Designing a minibinder for a CENP-V/GFA domain protein

A lysine on one of the target's strands offers a binder both a positive charge to pair with and a long hydrocarbon stem to lean on. The target is a CENP-V/GFA domain-containing protein from Protostomia, and its partner here is a 74-residue minibinder. Every structure, and every gain, loss or tie, is a computed estimate rather than a measurement.

Target: MERAMVNHQGGCHCGAVRFQVVAPSHIKVIECNCSICVKKQNKHFVVPSTNFKLLKGHDSLTTYTFNTHTAKHTFCTVCGVQPFYIPRSNQDGYGIAPHCLDEGTVKKITLEKFDGKDWEQDIKKKSHIVNYSK

Starting binder: QELLRFELTRAQFQTAYDIARDYYRTRDSPRYKRKSARSRRQDEETARELLAAMRRYVREHGGGGQPAELLRLQ

Here is the predicted structure of the unmutated complex.
Amino acid sequence: MERAMVNHQGGCHCGAVRFQVVAPSHIKVIECNCSICVKKQNKHFVVPSTNFKLLKGHDSLTTYTFNTHTAKHTFCTVCGVQPFYIPRSNQDGYGIAPHCLDEGTVKKITLEKFDGKDWEQDIKKKSHIVNYSK
Amino acid sequence: QELLRFELTRAQFQTAYDIARDYYRTRDSPRYKRKSARSRRQDEETARELLAAMRRYVREHGGGGQPAELLRLQ
């Protein structure tokens, strides 16, 4: 039997950025409390980069990095929405904003918290997060 | 793991169709030609991949939907 992996599609608000991701219909969403994630209200689920395809908008994205320049936060240049980014924990994947997914393919969301204020210690306690992109 | 092996839903087929149609109808316009060569190559590759996924959808769902329009996209 096939697992419940499905095609999800989504994008920004204005339509300039569109993507497709393969992920379960039950997605595990990470809430991080670090300063940028609080300011952006960032929640995401992680997929391997091989499960992600940008369908439209290669020239409609701007990238913000800071501190160690490992997390790459990408935003639509037209409407400012962040449909996805490359998280510090998963450089071989993407963090996908679940609220940017089109309706119809998500059946359940489970939330898990991540203490981004104490990133180095919390990633050791929650090492499974690294595996979400493998 | 190839993304295009996963079956599209009907709504996803329509979105893929709209993206591919917009590409083929605009790629020769002066506004579109202002995009970078890299971006335009990526758009072309994506359109070809979307057509392939749409052809699989039509094969698997009995040739209904928009077969004539699919042939006309290119």
């Amino acid at each position: 039997m096939e697992r419940a992996m499905v095609n999800h599609q989504g994008g920004c608000h204005c339509g300039a950025v569109r993507f497709q991701v393969v992920a379960p219909s039950h997605i595990k969403v990470i809430e991080c409390n670090c300063s940028i994630c609080v300011k952006k209200q960032n929640k995401h689920f992680v997929v391997p980069s091989t499960n992600f395809k940008l369908l439209k908008g290669h020239d409609s994205l701007t990238t913000y990095t800071f501190n160690t320049h490992t997390a790459k936060h990408t935003f639509c240049t037209v409407c400012g929405v962040q449909p996805f980014y490359i998280p510090r924990s998963n450089q071989d994947g993407y963090g996908i904003a679940p609220h940017c997914l089109d309706e119809g393919t998500v059946k359940k969301i489970t939330l898990e918290k991540f203490d981004g204020k104490d990133w180095e210690q919390d990633i050791k306690k929650k090492s499974h997060i690294v595996n979400y992109s493998k | 793991q190839e993304l295009l092996r996963f079956e599209l839903t009907r709504a996803q087929f329509q979105t893929a169709y709209d993206i591919a149609r917009d590409y083929y109808r605009t790629r020769d316009s002066p506004r579109y030609k202002r995009k970078s060569a890299r971006s335009r190559r990526q758009d072309e590759e994506t359109a070809r991949e979307l057509l392939a996924a749409m052809r699989r959808y039509v094969r698997e769902h009995g040739g209904g939907g928009q077969p004539a329009e699919l042939l006309r996209l290119q």

Each variant is built from and compared with the working design, the best so far. Residues belong to the binder unless identified as the target's.

Q: L8 grazes target N7, Q9 and Q20, Q12 hydrogen-bonds to target N7's backbone, and E49 forms a salt bridge with target K53. Is L8→R, Q12→S and E49→V likely to gain or lose affinity?

A: It is predicted to lose heavily, with no reliable bound structure. Losing the polar links of Q12 and E49 may explain this, but no swap is isolated.

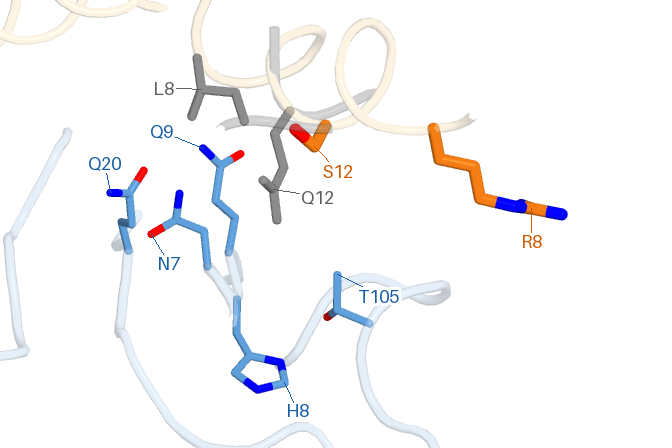
Q12→S and L8→R near target N7, Q9 and Q20, with old side chains gray, new ones orange and target residues blue. Throughout, dashed lines are the polar contacts of just the one model drawn; a bond that most other predictions lack is treated as absent in the text.

Q: Loop residue F6 rests against target M5 and V22, and its backbone bonds to target N7. Would F6→V be an upgrade?

A: No, the prediction is a wash, so F6 stays. Valine keeps the backbone bond and touches target V6, N7 and V22, suggesting that the ring is dispensable.

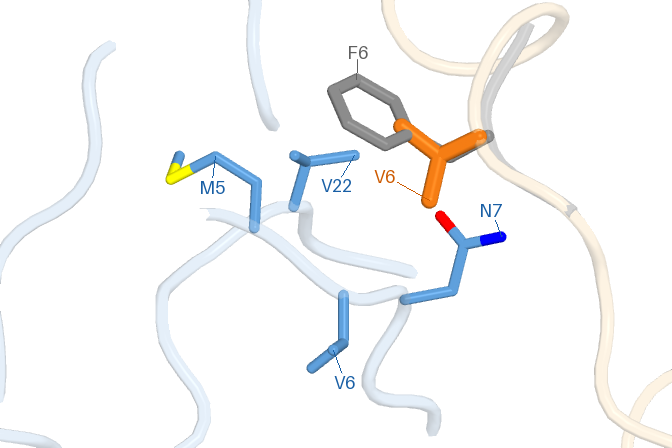
F6→V beside target M5, V6, N7 and V22.

Q: Q1 brushes target T50, I19 in helix 1 lies against target R18 and L55, and E49 pairs with target K53. Do Q1→E, I19→M and E49→I disrupt association?

A: Yes, severely, in the model. No dependable placement emerges; the lost salt bridge or methionine's greater flexibility could contribute.

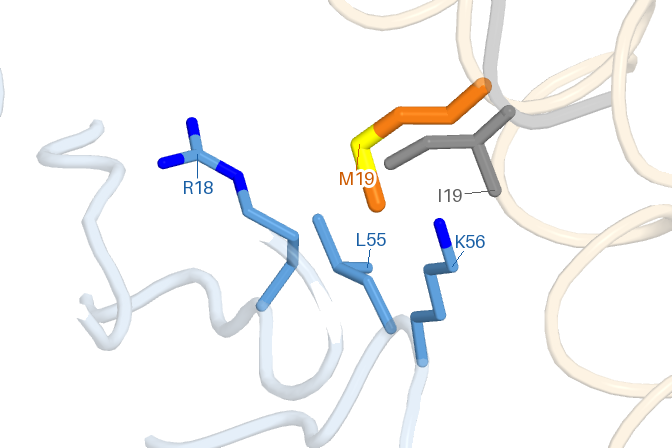
I19→M beside target R18, L55 and K56.

Q: In the loops, E7's backbone bonds to target N7, L8 skims the same area, and S36 grazes target D59. How would E7→K, L8→Y and S36→F change the interaction?

A: They are predicted to weaken it greatly, leaving the binding geometry uncertain. The light original contacts do not explain why.

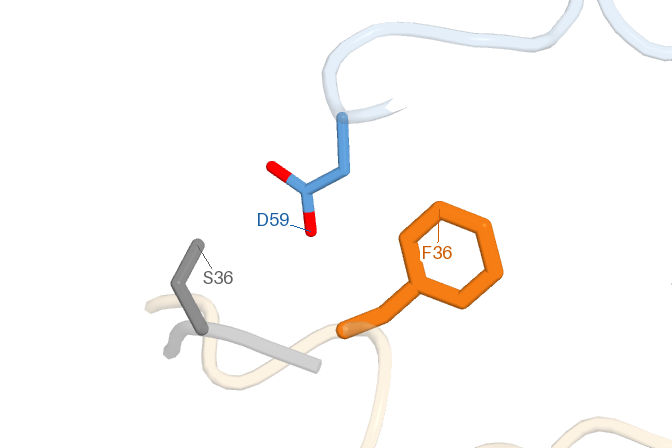
S36→F near target D59.

Q: Q12, in helix 1, sits against target N7 and Q9 while bonding to the former's backbone. Is Q12→Y alone likely to gain or lose affinity?

A: A large loss is predicted, and no convincing complex forms. Glutamine's reach and slim amide probably suit this backbone site in a way other side chains cannot easily copy.

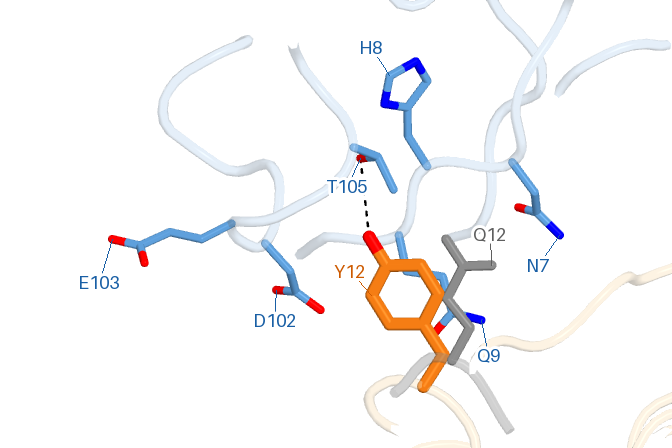
Q12→Y near target N7, H8 and Q9.

Q: E7 bonds to target N7 through its own backbone. Would swapping in E7→T be an upgrade?

A: No, computed binding is about level, and E7 stays. Threonine only brushes target N7, so that bond appears to matter little.

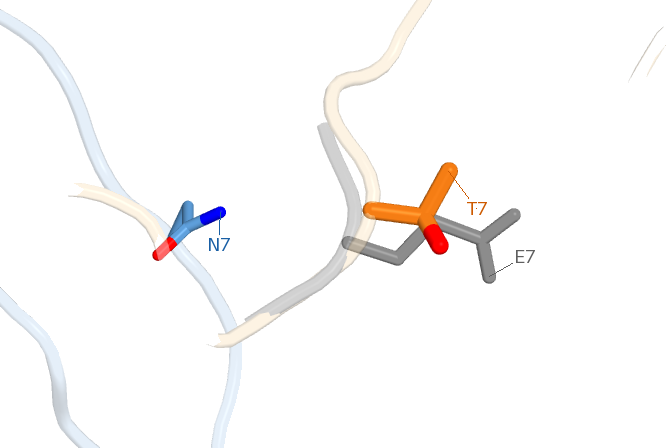
E7→T beside target N7.

Q: L3, in the opening loop, leans on target K53. Does L3→Y disrupt association?

A: No, predicted association improves, and this becomes the working design. Y3 still touches target K53 and adds a backbone hydrogen bond to target Q20. Neighboring E2 gains a backbone-to-backbone bond with target T50 and contact with target N51. Tyrosine seems to seat the whole loop better.

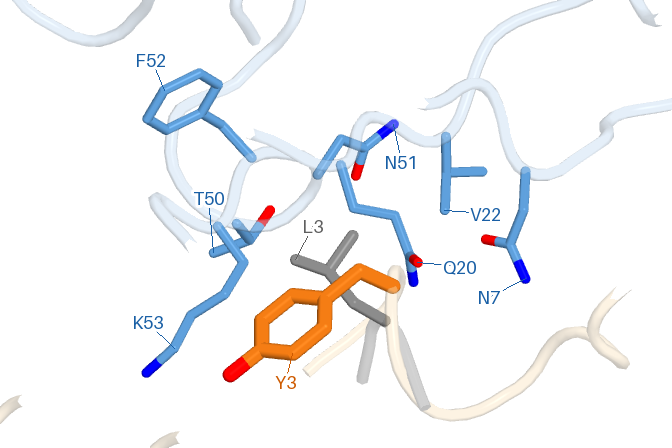
L3→Y among target Q20, T50, N51 and K53.

Q: Q1 grazes target T50; in helix 3, T46 rests on target K53 and L55, and L50 brushes the latter. How would Q1→H, T46→S and L50→A change the interaction?

A: The modelled interaction weakens sharply, with no trustworthy arrangement. Trimming both helix side chains may remove nonpolar cover from target L55.

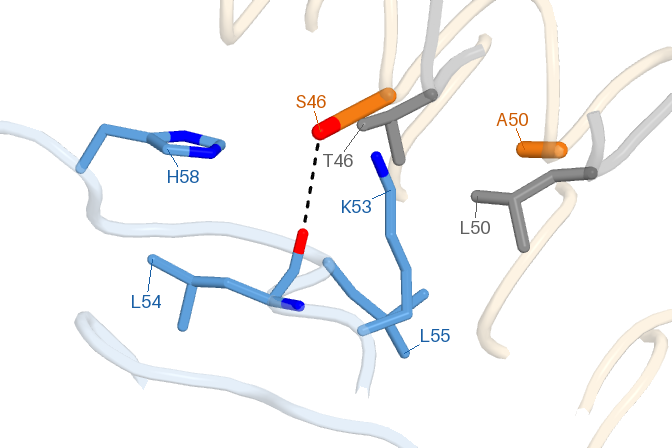
T46→S and L50→A near target K53 and L55.

Q: Y3 engages target Q20 and K53, Q12 meets target N7 and Q9, and E45 in helix 3 skims target K53. Are Y3→R, Q12→L and E45→S likely to raise or lower affinity?

A: Predicted affinity falls steeply, and the binder finds no clear seat. Leucine cannot reproduce glutamine's hydrogen bond, and arginine may be repelled by target K53.

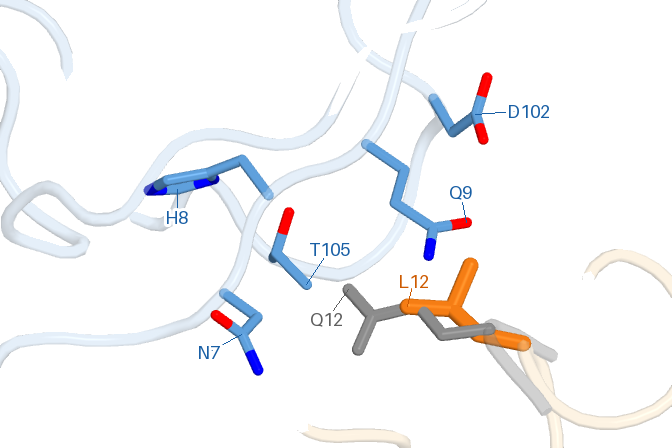
Q12→L near target N7, H8 and Q9.

Q: E2 meets target T50 and N51, Y3 meets target Q20 and K53, and Q12 bonds to target N7. Would E2→I, Y3→K and Q12→I be an upgrade?

A: No, a major downgrade is predicted, without a credible complex. Again, a lost amide at 12 and positive charge at 3 are plausible but inseparable causes.

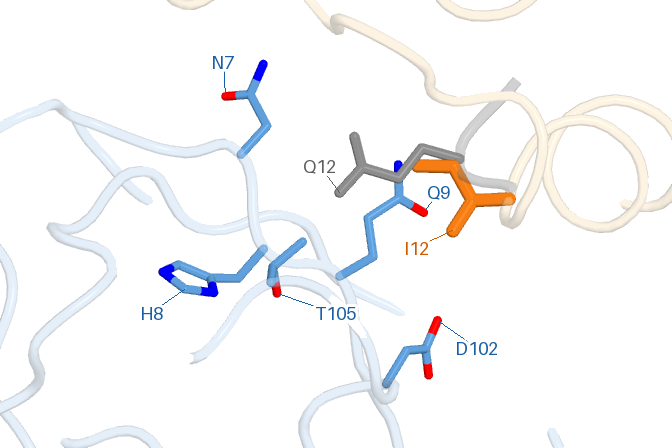
Q12→I near target N7, H8 and Q9.

Q: Loop residue L4 and helix 1's A16 have no lasting target contact, while helix 3's E49 pairs with target K53. Do L4→P, A16→Y and E49→Y disrupt association?

A: No, modelled association is promoted, and all three swaps carry forward. P4 rests on target V22 and N51, both new tyrosines hydrogen-bond to target Q20, and Y49 lies along target K53. Y3 gains bonds to target N7 and the backbone of target V21, although E2 loses its contacts and F6 leaves target M5. Proline may stiffen the loop while the tyrosines combine packing with polar reach, but their shares are unknown.

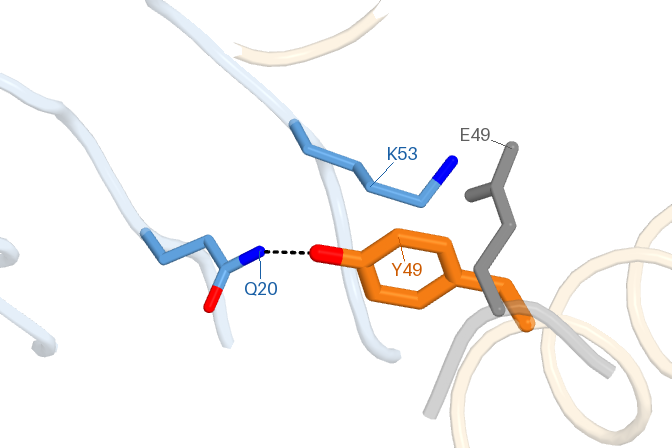
E49→Y beside target Q20 and K53.

Q: P4 touches target V22 and N51, Q12 bonds to target N7, and I19 covers target R18 and L55. How would P4→R, Q12→D and I19→Y change the interaction?

A: It is expected to weaken greatly, and no firm placement is found. Aspartate is shorter than glutamine and lacks its hydrogen-bond donor, though the other swaps may also spoil the fit.

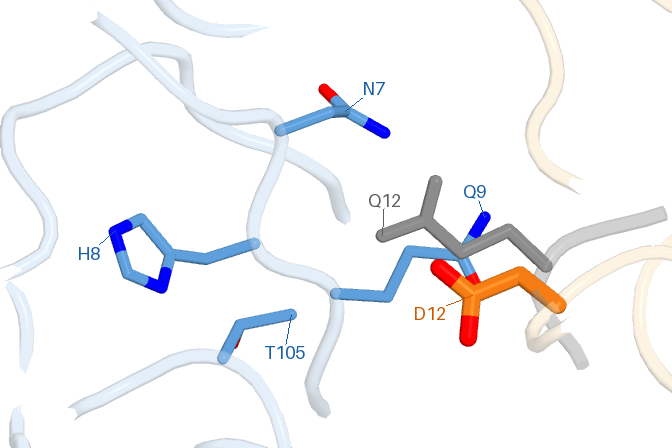
Q12→D near target N7, H8 and Q9.

Q: F6 now rests on target N7, loop residue K35 touches target D59, and helix 3's A53 has no steady partner on the target. Are F6→V, K35→R and A53→N likely to raise or lower affinity?

A: Predicted affinity rises, making this the working design. R35 forms a salt bridge with target D59, V6 stays on target N7, and N53 remains unengaged. I19 also reaches target K56, and D43 hydrogen-bonds to target H58. With F6→V neutral earlier, the salt bridge is a reasonable explanation, though not an isolated one.

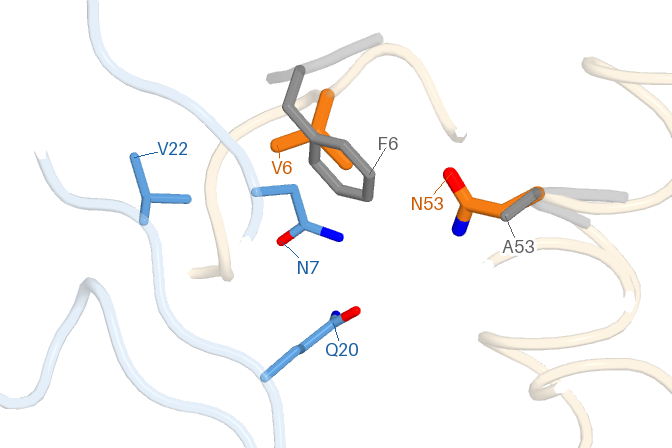
F6→V and A53→N, shown with target N7, Q20 and V22.

Q: T15, in helix 1, touches and hydrogen-bonds to target Q9. Would T15→N be an upgrade?

A: No, the computed result is much the same, so T15 stays. N15 bonds to target Q9 and D102, and D22 gains a salt bridge with target K56. These extra polar links may merely repay the cost of displacing water.

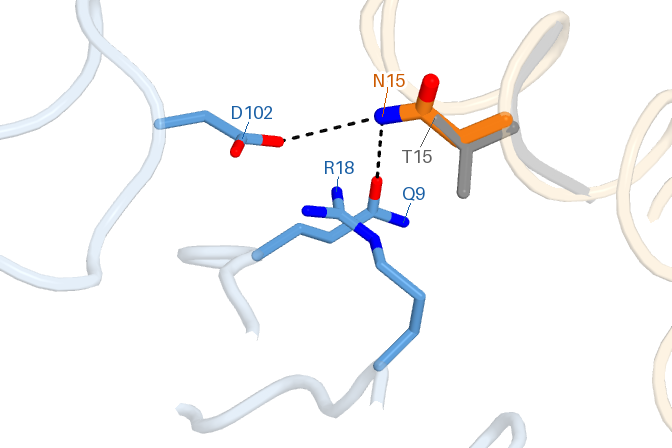
T15→N beside target Q9, R18 and D102.

Q: Y3 lies among target Q20 to V22 and N51 to K53, T15 bonds to target Q9, and Y49 meets target Q20 and K53. Do Y3→L, T15→N and Y49→E disrupt association?

A: Yes, predicted association suffers badly. L3 keeps most of the packing but none of tyrosine's hydrogen bonds, E49 trades the bond to target Q20 for its old salt bridge, and Q12 loses a bond to target N7. Since T15→N alone is neutral, losing one or both tyrosines is the likely cause.

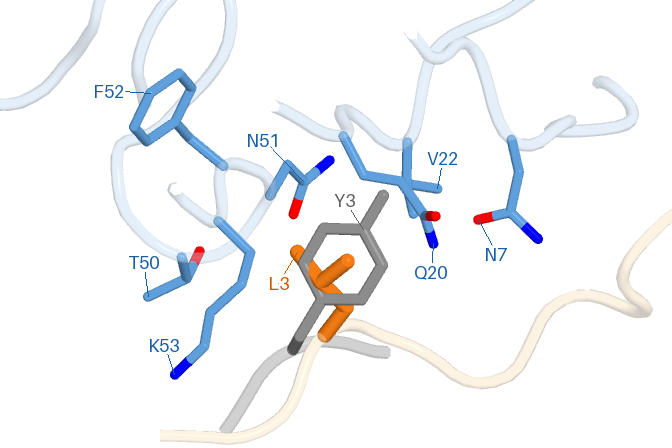
Y3→L among target N7, Q20, V22 and K53.

Q: V6 touches target N7, Y16 bonds to target Q20 and covers target L55, and helix 3's Q42 rests on target H58. How would V6→A, Y16→W and Q42→E change the interaction?

A: They weaken it greatly in the model. W16 and E42 keep the same partners, but Y3 loses its packing on target Q20 and its bonds to target N7 and V21. Despite new backbone bonds from A6, E7 and Q12, the larger ring or smaller loop residue may shift Y3 out of place.

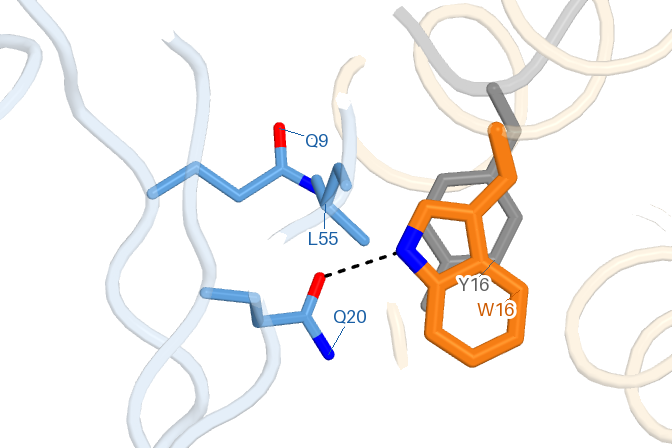
Y16→W beside target Q9, Q20 and L55.

Q: T15 bonds to target Q9, R35 pairs with target D59, and helix 3's D43 bonds to target H58. Are T15→H, R35→L and D43→G likely to raise or lower affinity?

A: A steep drop is predicted, with no well-defined complex. Leucine cannot form the salt bridge, and glycine removes a bonding side chain and may loosen the helix; any of the swaps could contribute.

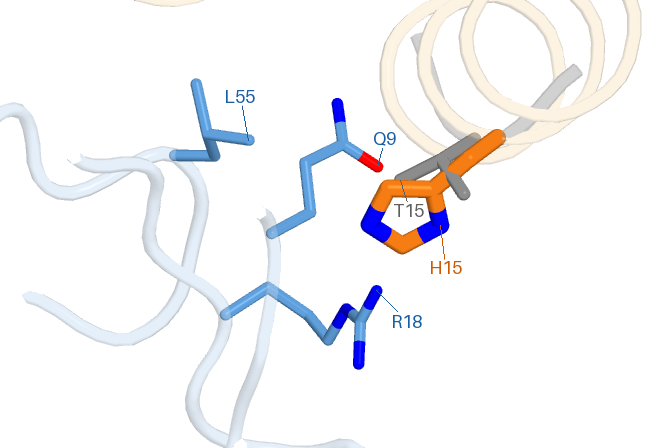
T15→H near target Q9, R18 and L55.

Q: Y3 bonds to target N7 and the backbone of target V21 and V22, V6 touches target N7, and helix 4's P67 makes no stable contact. Would Y3→L, V6→Y and P67→L be an upgrade?

A: No, it is a predicted downgrade. Y6 meets target M5 and V22 and makes a backbone bond to target N7, while L67 stays unengaged. L3 packs without hydrogen bonding, again suggesting that tyrosine's hydroxyl matters there.

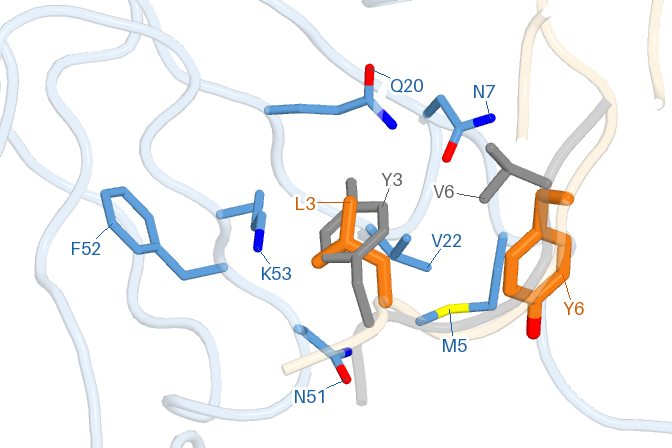
Y3→L and V6→Y among target M5, N7, Q20 and V22.

The best design carries L3→Y, L4→P, F6→V, A16→Y, K35→R, E49→Y and A53→N. It is predicted to bind far better than the start, with a confidently modelled interface.

Best binder: QEYPRVELTRAQFQTYYDIARDYYRTRDSPRYKRRSARSRRQDEETARYLLANMRRYVREHGGGGQPAELLRLQ

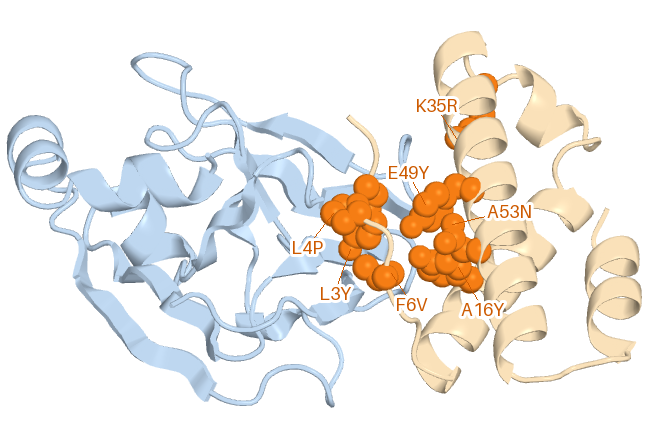
The whole complex, with the target pale blue, the binder pale orange and side chains changed from the start as orange spheres.

Against this target, the predictions favor side chains that both pack on its strands and hydrogen-bond to them. The clearest cases are tyrosine at 3, reaching target N7 and the backbone of target V21 and V22, and glutamine at 12, against target N7 and Q9. Grouped swaps support tyrosines at 16 and 49 around target Q20, proline at 4, and arginine at 35 opposite target D59. The favored design also keeps I19 and T46 over target L55, and polar S39 and D43 beside target D59 and H58.

Position 6 tolerates phenylalanine or valine, 7 glutamate or threonine, and 15 threonine or asparagine. The predictions disfavor replacing Q12 or Y3 and, less certainly, enlarging Y16 or trimming helix 3's contact residues. Added polar contacts alone do not guarantee better predicted binding.